Q: The target is a bacterial antitoxin SocA-like Panacea domain-containing protein: MATVHDVAAHILAKQGGMTAMKLQKLVYYSYAWHLVWEERELFDAPIQAWANGPVIYDLYRHHRGQFHVSTWPLGDAEALDTGERESIDIVLGFYSDKTAHELSELTHSEAPWQDARGDLPAGSRSSTQITTTSIFDYYDSLTHAAAERV

The starting minibinder is: MARRRRPNPEIDAKLDAMSEPELLFLARLFDVDARRRFSARGEEDFERLLYKLRELGLGDFADDEEERYRRR

Folding the sequences together gives this model.
């Protein structure tokens, strides 16, 4: 199983530098879709429902105070297997034209983040975890909705 | 069977409007949906998407997706 740092290293190697918030969202969506497509976790780090969307704390503690990141030396992109890299690359192709703000707003409209926030006031701080089950259930439901619309 | 294109102008128009990254992403959605829900329509839409990918020069990806679908 890859680490979240290996995933971050791969994303930055493929896309170049980006805001830390954008990196967080791309790592989140990589996790979510890999889970649905391969039925196993991409990494085992906690994902938390922060005010601006899902955040992986294990990444945050290494980029805190930085607006922009260019490399991720804590990870090794070569530690990813072919299936893991393919999942990430497909997610990158689909989501990378969106800004960090657009991705943040997208996560706000989706059940995993909403359910973990519950009745919390908008903008309030929370470290409540977004569960693997809630992520799988929601994004798996999107596969059926997409098939019906075509 | 999977290589033969069936005419459906409405669906063909939707696929023609999509970018390559959107088509790759859609292929994974159709693969999962067709397999998990055992839908004849889902399988037909998946086959149509594979044909479109081959037209665009993405035949290696389309072949890999078709094999993934058949192995499950």
């Amino acid at each position: 199983m890859a680490t979240v740092h290996d995933v971050a290293a791969h994303i930055l190697a493929k896309q170049g530098g980006m805001t830390a918030m954008k990196l967080q969202k791309l790592v989140y969506y990589s996790y979510a879709w890999h889970l649905v497509w391969e039925e196993r976790e991409l990494f085992d780090a906690p994902i938390q429902a922060w005010a601006n969307g899902p955040v992986i704390y294990d990444l945050y503690r290494h980029h805190r105070g930085q607006f922009h990141v260019s490399t991720w030396p804590l990870g090794d992109a070569e530690a990813l297997d072919t299936g893991e890299r393919e999942s990430i690359d497909i997610v990158l192709g689909f989501y990378s034209d969106k800004t960090a703000h657009e991705l943040s707003e997208l996560t706000h409209s989706e059940a995993p983040w909403q359910d973990a926030r519950g009745d919390l006031p908008a903008g309030s701080r929370s470290s409540t975890q977004i569960t693997t089950t809630s992520i799988f259930d929601y994004y798996d439901s999107l596969t059926h909705a997409a098939a019906e619309r075509v | 069977m999977a290589r033969r294109r069936r005419p459906n102008p409405e669906i063909d128009a939707k696929l023609d409007a999509m970018s390559e990254p959107e088509l790759l992403f859609l292929a994974r959605l159709f693969d999962v949906d067709a397999r998990r829900r055992f839908s004849a329509r889902g399988e037909e839409d998946f086959e149509r998407l594979l044909y479109k990918l081959r037209e665009l020069g993405l035949g290696d990806f389309a072949d890999d997706e078709e094999e993934r679908y058949r192995r499950r």

A: Every structure and effect described here comes from a computed model of the interface, not from measurement.

Q: Should I expect the binder substitutions Arg37Trp and Phe61Leu to leave binding intact, or change it?

A: Change it, much for the worse, with no reliable complex predicted. Loop residue Arg37 has a salt bridge to target Asp140 and a hydrogen bond to Thr143, while Phe61 in helix 4 rests on target Ile90. Either substitution could be responsible.

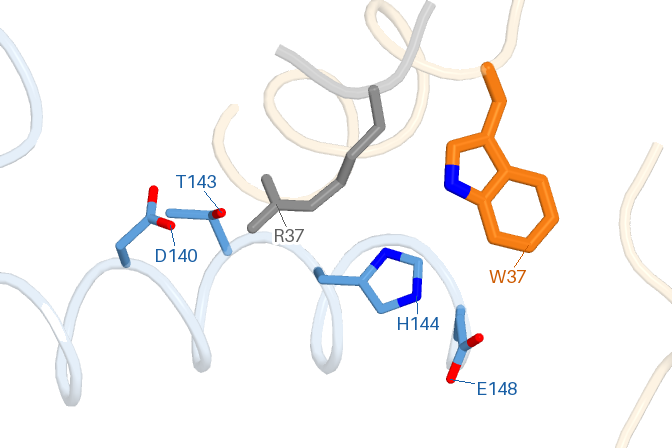
Arg37Trp overlaid on the earlier pose, with the old side chain gray, the new one orange, and target Asp140, Thr143 and His144 blue. These views use one predicted model apiece and draw its polar contacts as dashes; the text counts only contacts that most of the models share.

Q: If the running best, still the starting design, acquires Arg36His, which way would binding move?

A: Sharply downward, most likely. From the loop, Arg36 pairs with target Glu39 and Asp140. Histidine, shorter and mostly neutral, probably cannot span both acids, and this candidate has no dependable placement.

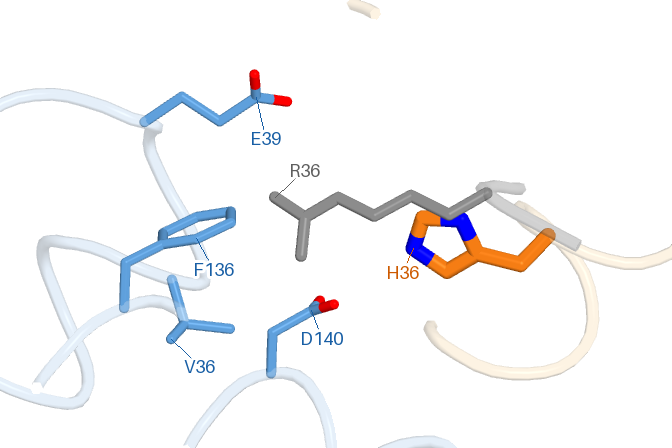
Arg36His overlaid on the earlier pose, near target Val36, Glu39, Phe136 and Asp140.

Q: Is predicted binding lower or higher after Arg37Tyr?

A: Much lower, and the docking is uncertain. Tyrosine might lie against target His144 as arginine does, but, like tryptophan, it offers Asp140 no positive charge.

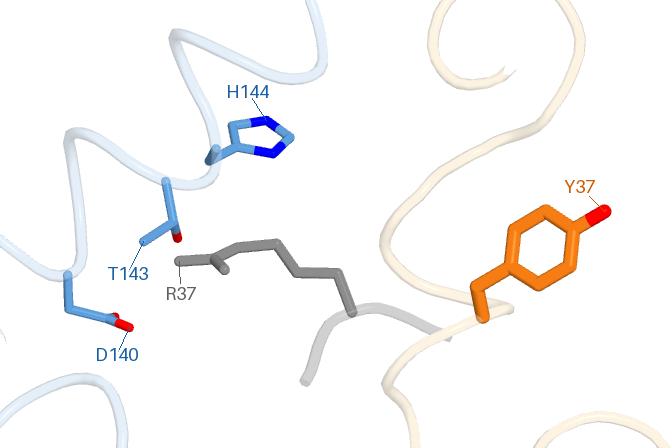
Arg37Tyr overlaid on the earlier pose, near target Asp140, Thr143 and His144.

Q: Do Phe25Ala and Val32Pro sacrifice binding strength?

A: Yes, a large loss is predicted, with no trustworthy arrangement. In helix 2, Phe25 nestles among target Trp33, Trp37, Ile90, Phe94 and Tyr95, and Val32 meets target Trp37 and Thr143. Alanine removes the ring and proline may distort the helix, but their effects are inseparable here.

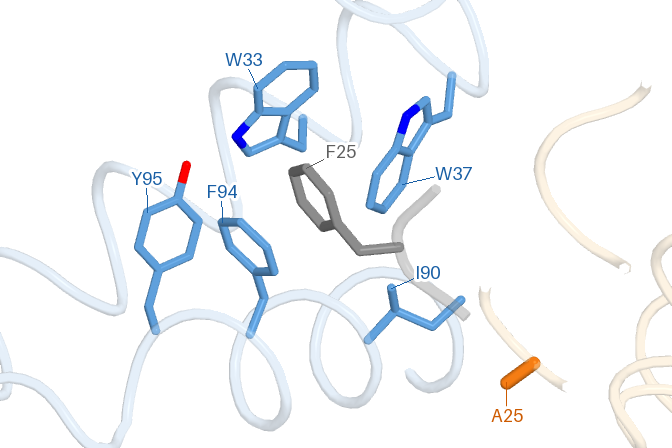
Phe25Ala overlaid on the earlier pose, amid target Trp33, Trp37, Ile90, Phe94 and Tyr95.

Q: Should I expect Asp31Arg to change binding?

A: Yes, much for the better in the prediction. Asp31 in helix 2 has no stable partner, whereas arginine forms a salt bridge with target Glu38, as binder Arg28 now does too. Reversing the charge beside an acidic patch plausibly turns repulsion into attraction. This candidate becomes the running best.

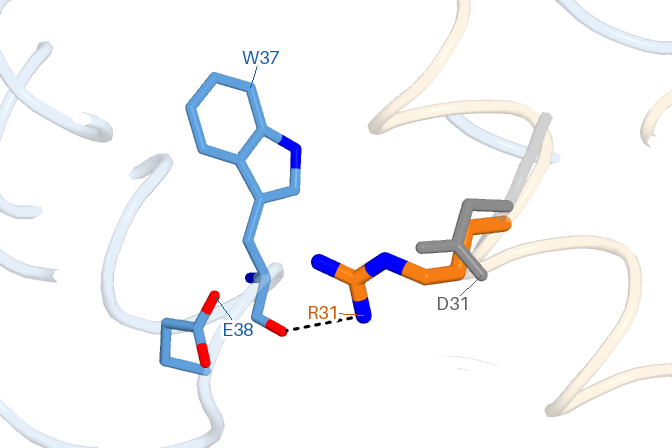
Asp31Arg beside target Trp37 and Glu38.

Q: Suppose it acquires Arg31Gln and Arg37Met. Where would binding go?

A: Far downward, most likely. The salt bridges to target Glu38 and Asp140 vanish, and binder Arg36 lets go of target Val36 and Phe136. Removing two positive charges probably suits this acidic surface poorly.

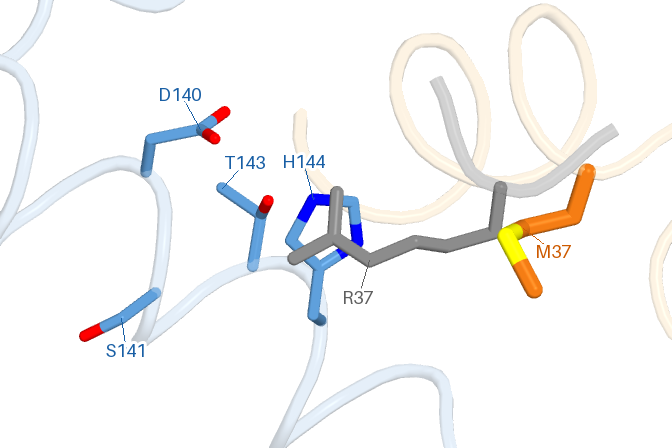
Arg37Met near target Asp140, Thr143 and His144.

Q: Is modelled binding lower or higher after Phe25Met and Asp33Thr?

A: Much lower, with no convincing complex. Methionine lacks the flat ring that fits the target's aromatic cluster, and threonine may miss the hydrogen bond from Asp33, in helix 2, to target His144. Either could matter.

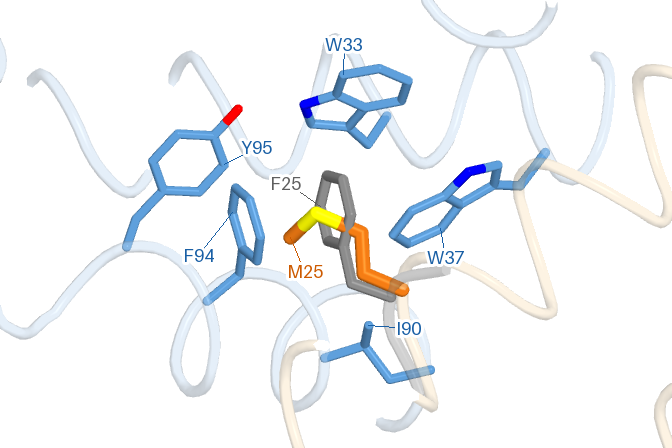
Phe25Met overlaid on the earlier pose, near target Trp33, Trp37 and Phe94.

Q: Do Arg31Glu and Arg72Asp cost binding strength?

A: Yes, the predicted cost is large. The bridge to target Glu38 disappears, as does the one from binder Arg28 to target Glu86. The binder's terminal Arg72 only grazes target Glu39, but two new acids may well be repelled by this region.

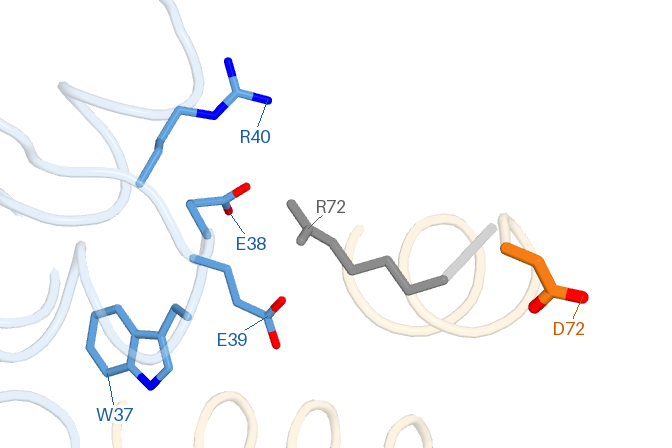
Arg72Asp near target Trp37, Glu38, Glu39 and Arg40.

Q: Would Leu29Met and Arg31Gln leave binding intact, or change it?

A: Leave it about intact, in the prediction. Leu29 in helix 2 touches target Trp33 and Thr143, and methionine also reaches Leu142 and Ala146. Glutamine gives up target Glu38, while binder Arg35 gains a bridge to target Glu39. The gains may offset the loss, and the running best is unchanged.

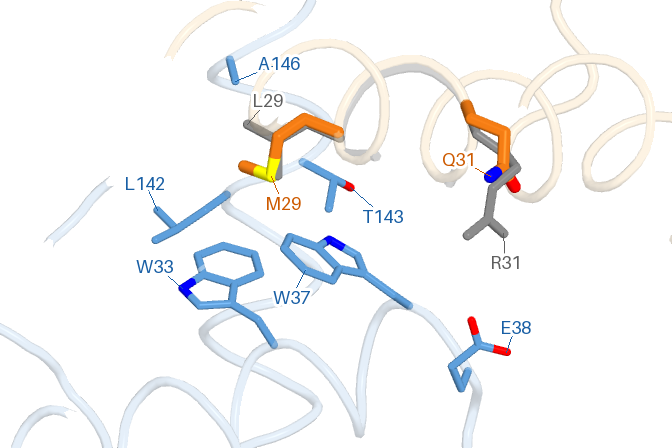
Leu29Met and Arg31Gln with target Trp33, Glu38, Leu142, Thr143 and Ala146.

Q: With Asp33Leu and Tyr69Arg, which direction would binding take?

A: A steep fall is expected. Leucine keeps aspartate's neighbours but loses the hydrogen bond to target His144, and binder Val32 and Arg36 lose some packing. Position 69 in helix 4 has no lasting target contact either way, though an indirect effect is possible.

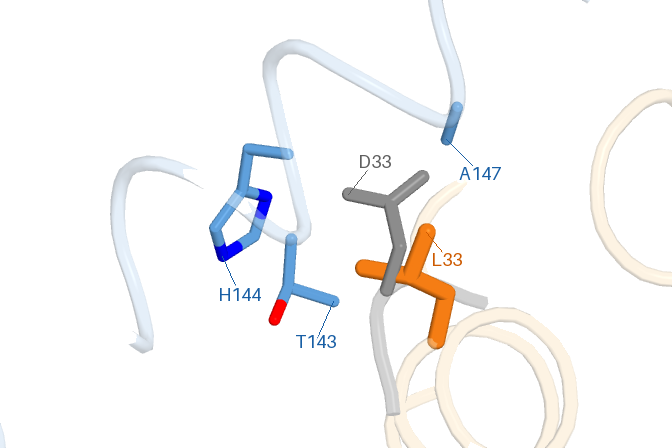
Asp33Leu against target Thr143, His144 and Ala147.

Q: Is predicted binding lower or higher after Glu22Gly and Arg68Pro?

A: Far lower, without a reliable pose. Glu22 in helix 2 merely brushes target Phe94, but Arg68 in helix 4 bridges target Glu38 and Glu86. That charge is removed, and both glycine and proline tend to destabilize helices.

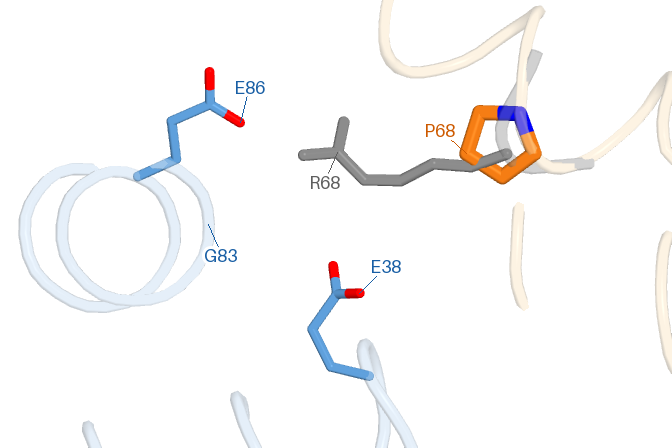
Arg68Pro near target Glu38, Gly83 and Glu86.

Q: Do Leu29Gln and Asp45Ile sacrifice binding strength?

A: No, predicted strength improves. Glutamine still lies against target Trp33 and Thr143 and adds a hydrogen bond to Trp37. In helix 3, Asp45 hardly reaches target Ala147, whereas isoleucine gives target Val150 a nonpolar partner. Either may help, and both join Arg31 in the running best.

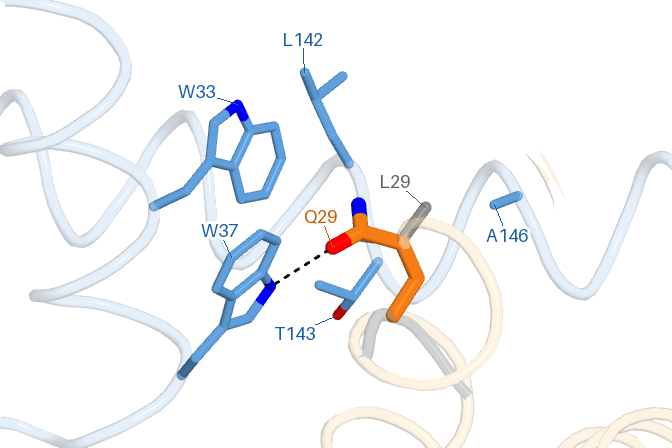
Leu29Gln with target Trp33, Trp37 and Thr143.

Q: Should I expect Phe25Ala and Arg41Ala to change binding?

A: Yes, much for the worse, with no credible complex predicted. The binder loses its ring in the hydrophobic cluster, along with the helix 3 arginine that hydrogen-bonds to the backbone of target Ala147 and Val150.

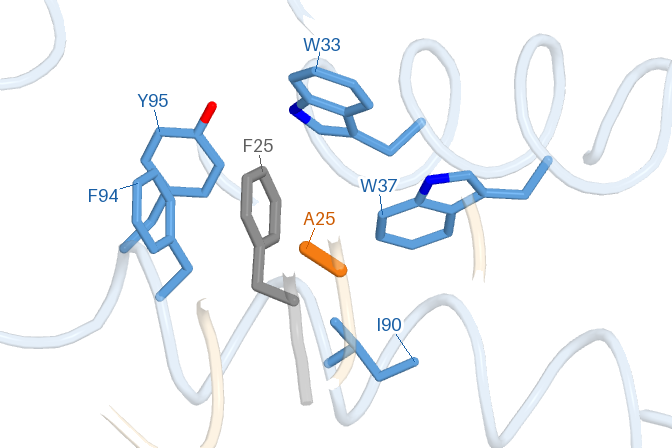
Phe25Ala amid target Trp33, Trp37, Ile90 and Phe94.

Q: If the running best acquires Phe25Ala alone, where would binding move?

A: Far downward, most likely. The binder docks differently, with alanine touching target Trp33 and Thr143 but not Trp37, Ile90 or Phe94. This suggests that the ring anchors the binder's orientation.

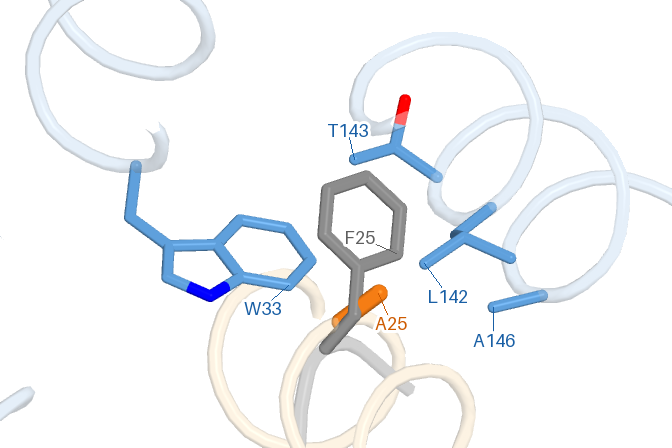
Phe25Ala with the old binder overlaid on the new pose, near target Trp33 and Thr143.

Q: Is modelled binding lower or higher after Asp33Ile and Gly42Glu?

A: Higher. Isoleucine keeps target Thr143 but loses His144, while position 42 in helix 3, previously without a partner, just skims target Ala147. Elsewhere, binder Leu26 gains target Val150, and binder Val32 and Arg35 gain target Val36. A subtle resettling may help, since the substituted residues' own contacts do not explain the gain. Both enter the running best.

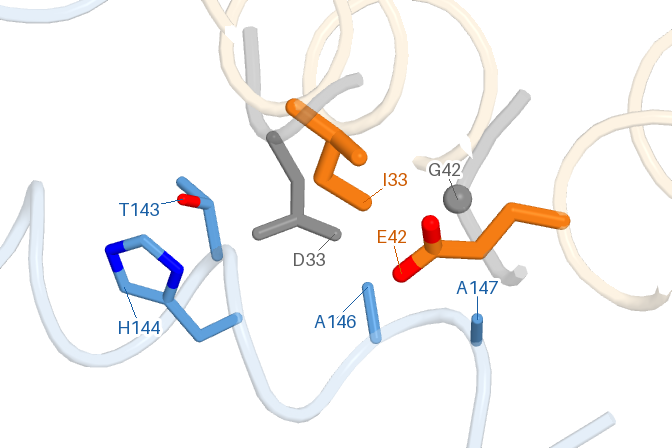
Asp33Ile and Gly42Glu near target Thr143, His144 and Ala147.

Q: Do Phe25Ala and Val32Gly give up binding strength?

A: Yes, a great deal in the prediction. The binder shifts again, with alanine meeting only target Trp33 and Thr143. Glycine also forfeits valine's contacts with target Val36, Trp37 and Thr143, and may loosen helix 2.

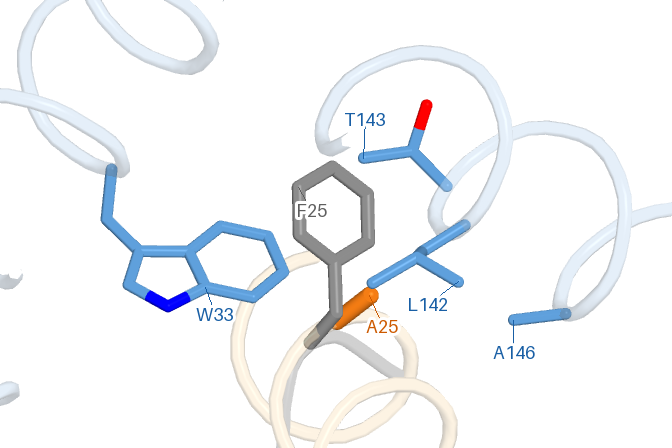
Phe25Ala with the old binder superimposed on the new pose, beside target Trp33, Leu142, Thr143 and Ala146.

Q: Would Gln29Tyr and Phe61Pro leave binding intact, or change it?

A: Change it, with a large predicted decline. Tyrosine retains glutamine's packing but not its hydrogen bond to target Trp37. Proline loses target Ile90 and may kink helix 4, so the cause could lie with either.

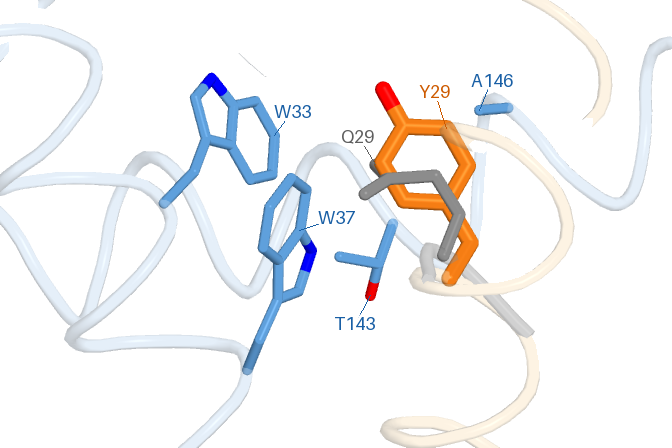
Gln29Tyr with target Trp33, Trp37, Thr143 and Ala146.

Q: Which candidate ranks best overall?

A: The one carrying Leu29Gln, Asp31Arg, Asp33Ile, Gly42Glu and Asp45Ile, predicted to bind far better than the start: MARRRRPNPEIDAKLDAMSEPELLFLARQFRVIARRRFSAREEEIFERLLYKLRELGLGDFADDEEERYRRR

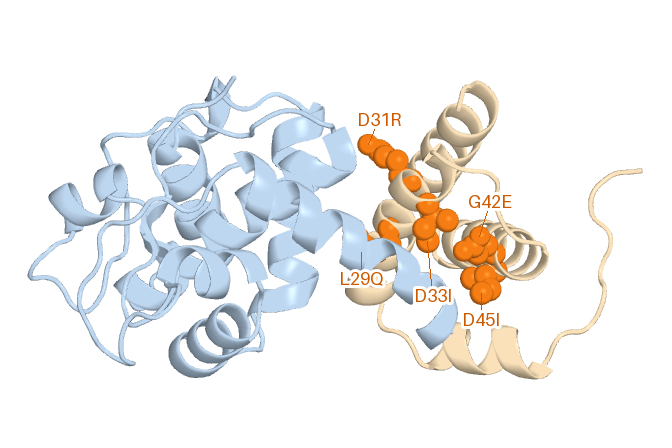
The final complex, with the target pale blue, the binder pale orange, and side chains that differ from the start as orange spheres.

Q: What does this target want from a binder?

A: The predictions favor an interface built on helix 2, with Phe25's ring among target Trp33, Trp37, Ile90 and Phe94, supported by the binder's nonpolar Val32 and Phe61. Around it they favor positive charge, with Arg28, Arg31 and Arg35 facing target Glu86, Glu38 and Glu39 respectively. Binder Arg36 and Arg37 matter in the starting design, although neither is among the final contacts.

The binder's Gln29 with Ile45, and Ile33 with Glu42, are favored as pairs. The first offers a hydrogen bond to target Trp37 and nonpolar cover for Val150, and the second suggests that the hydrogen bond to target His144 is dispensable. The predictions argue against shrinking Phe25 and, less certainly because these changes come paired with others, against acids facing target Glu38 and Glu39 or new prolines and glycines in the contacting helices.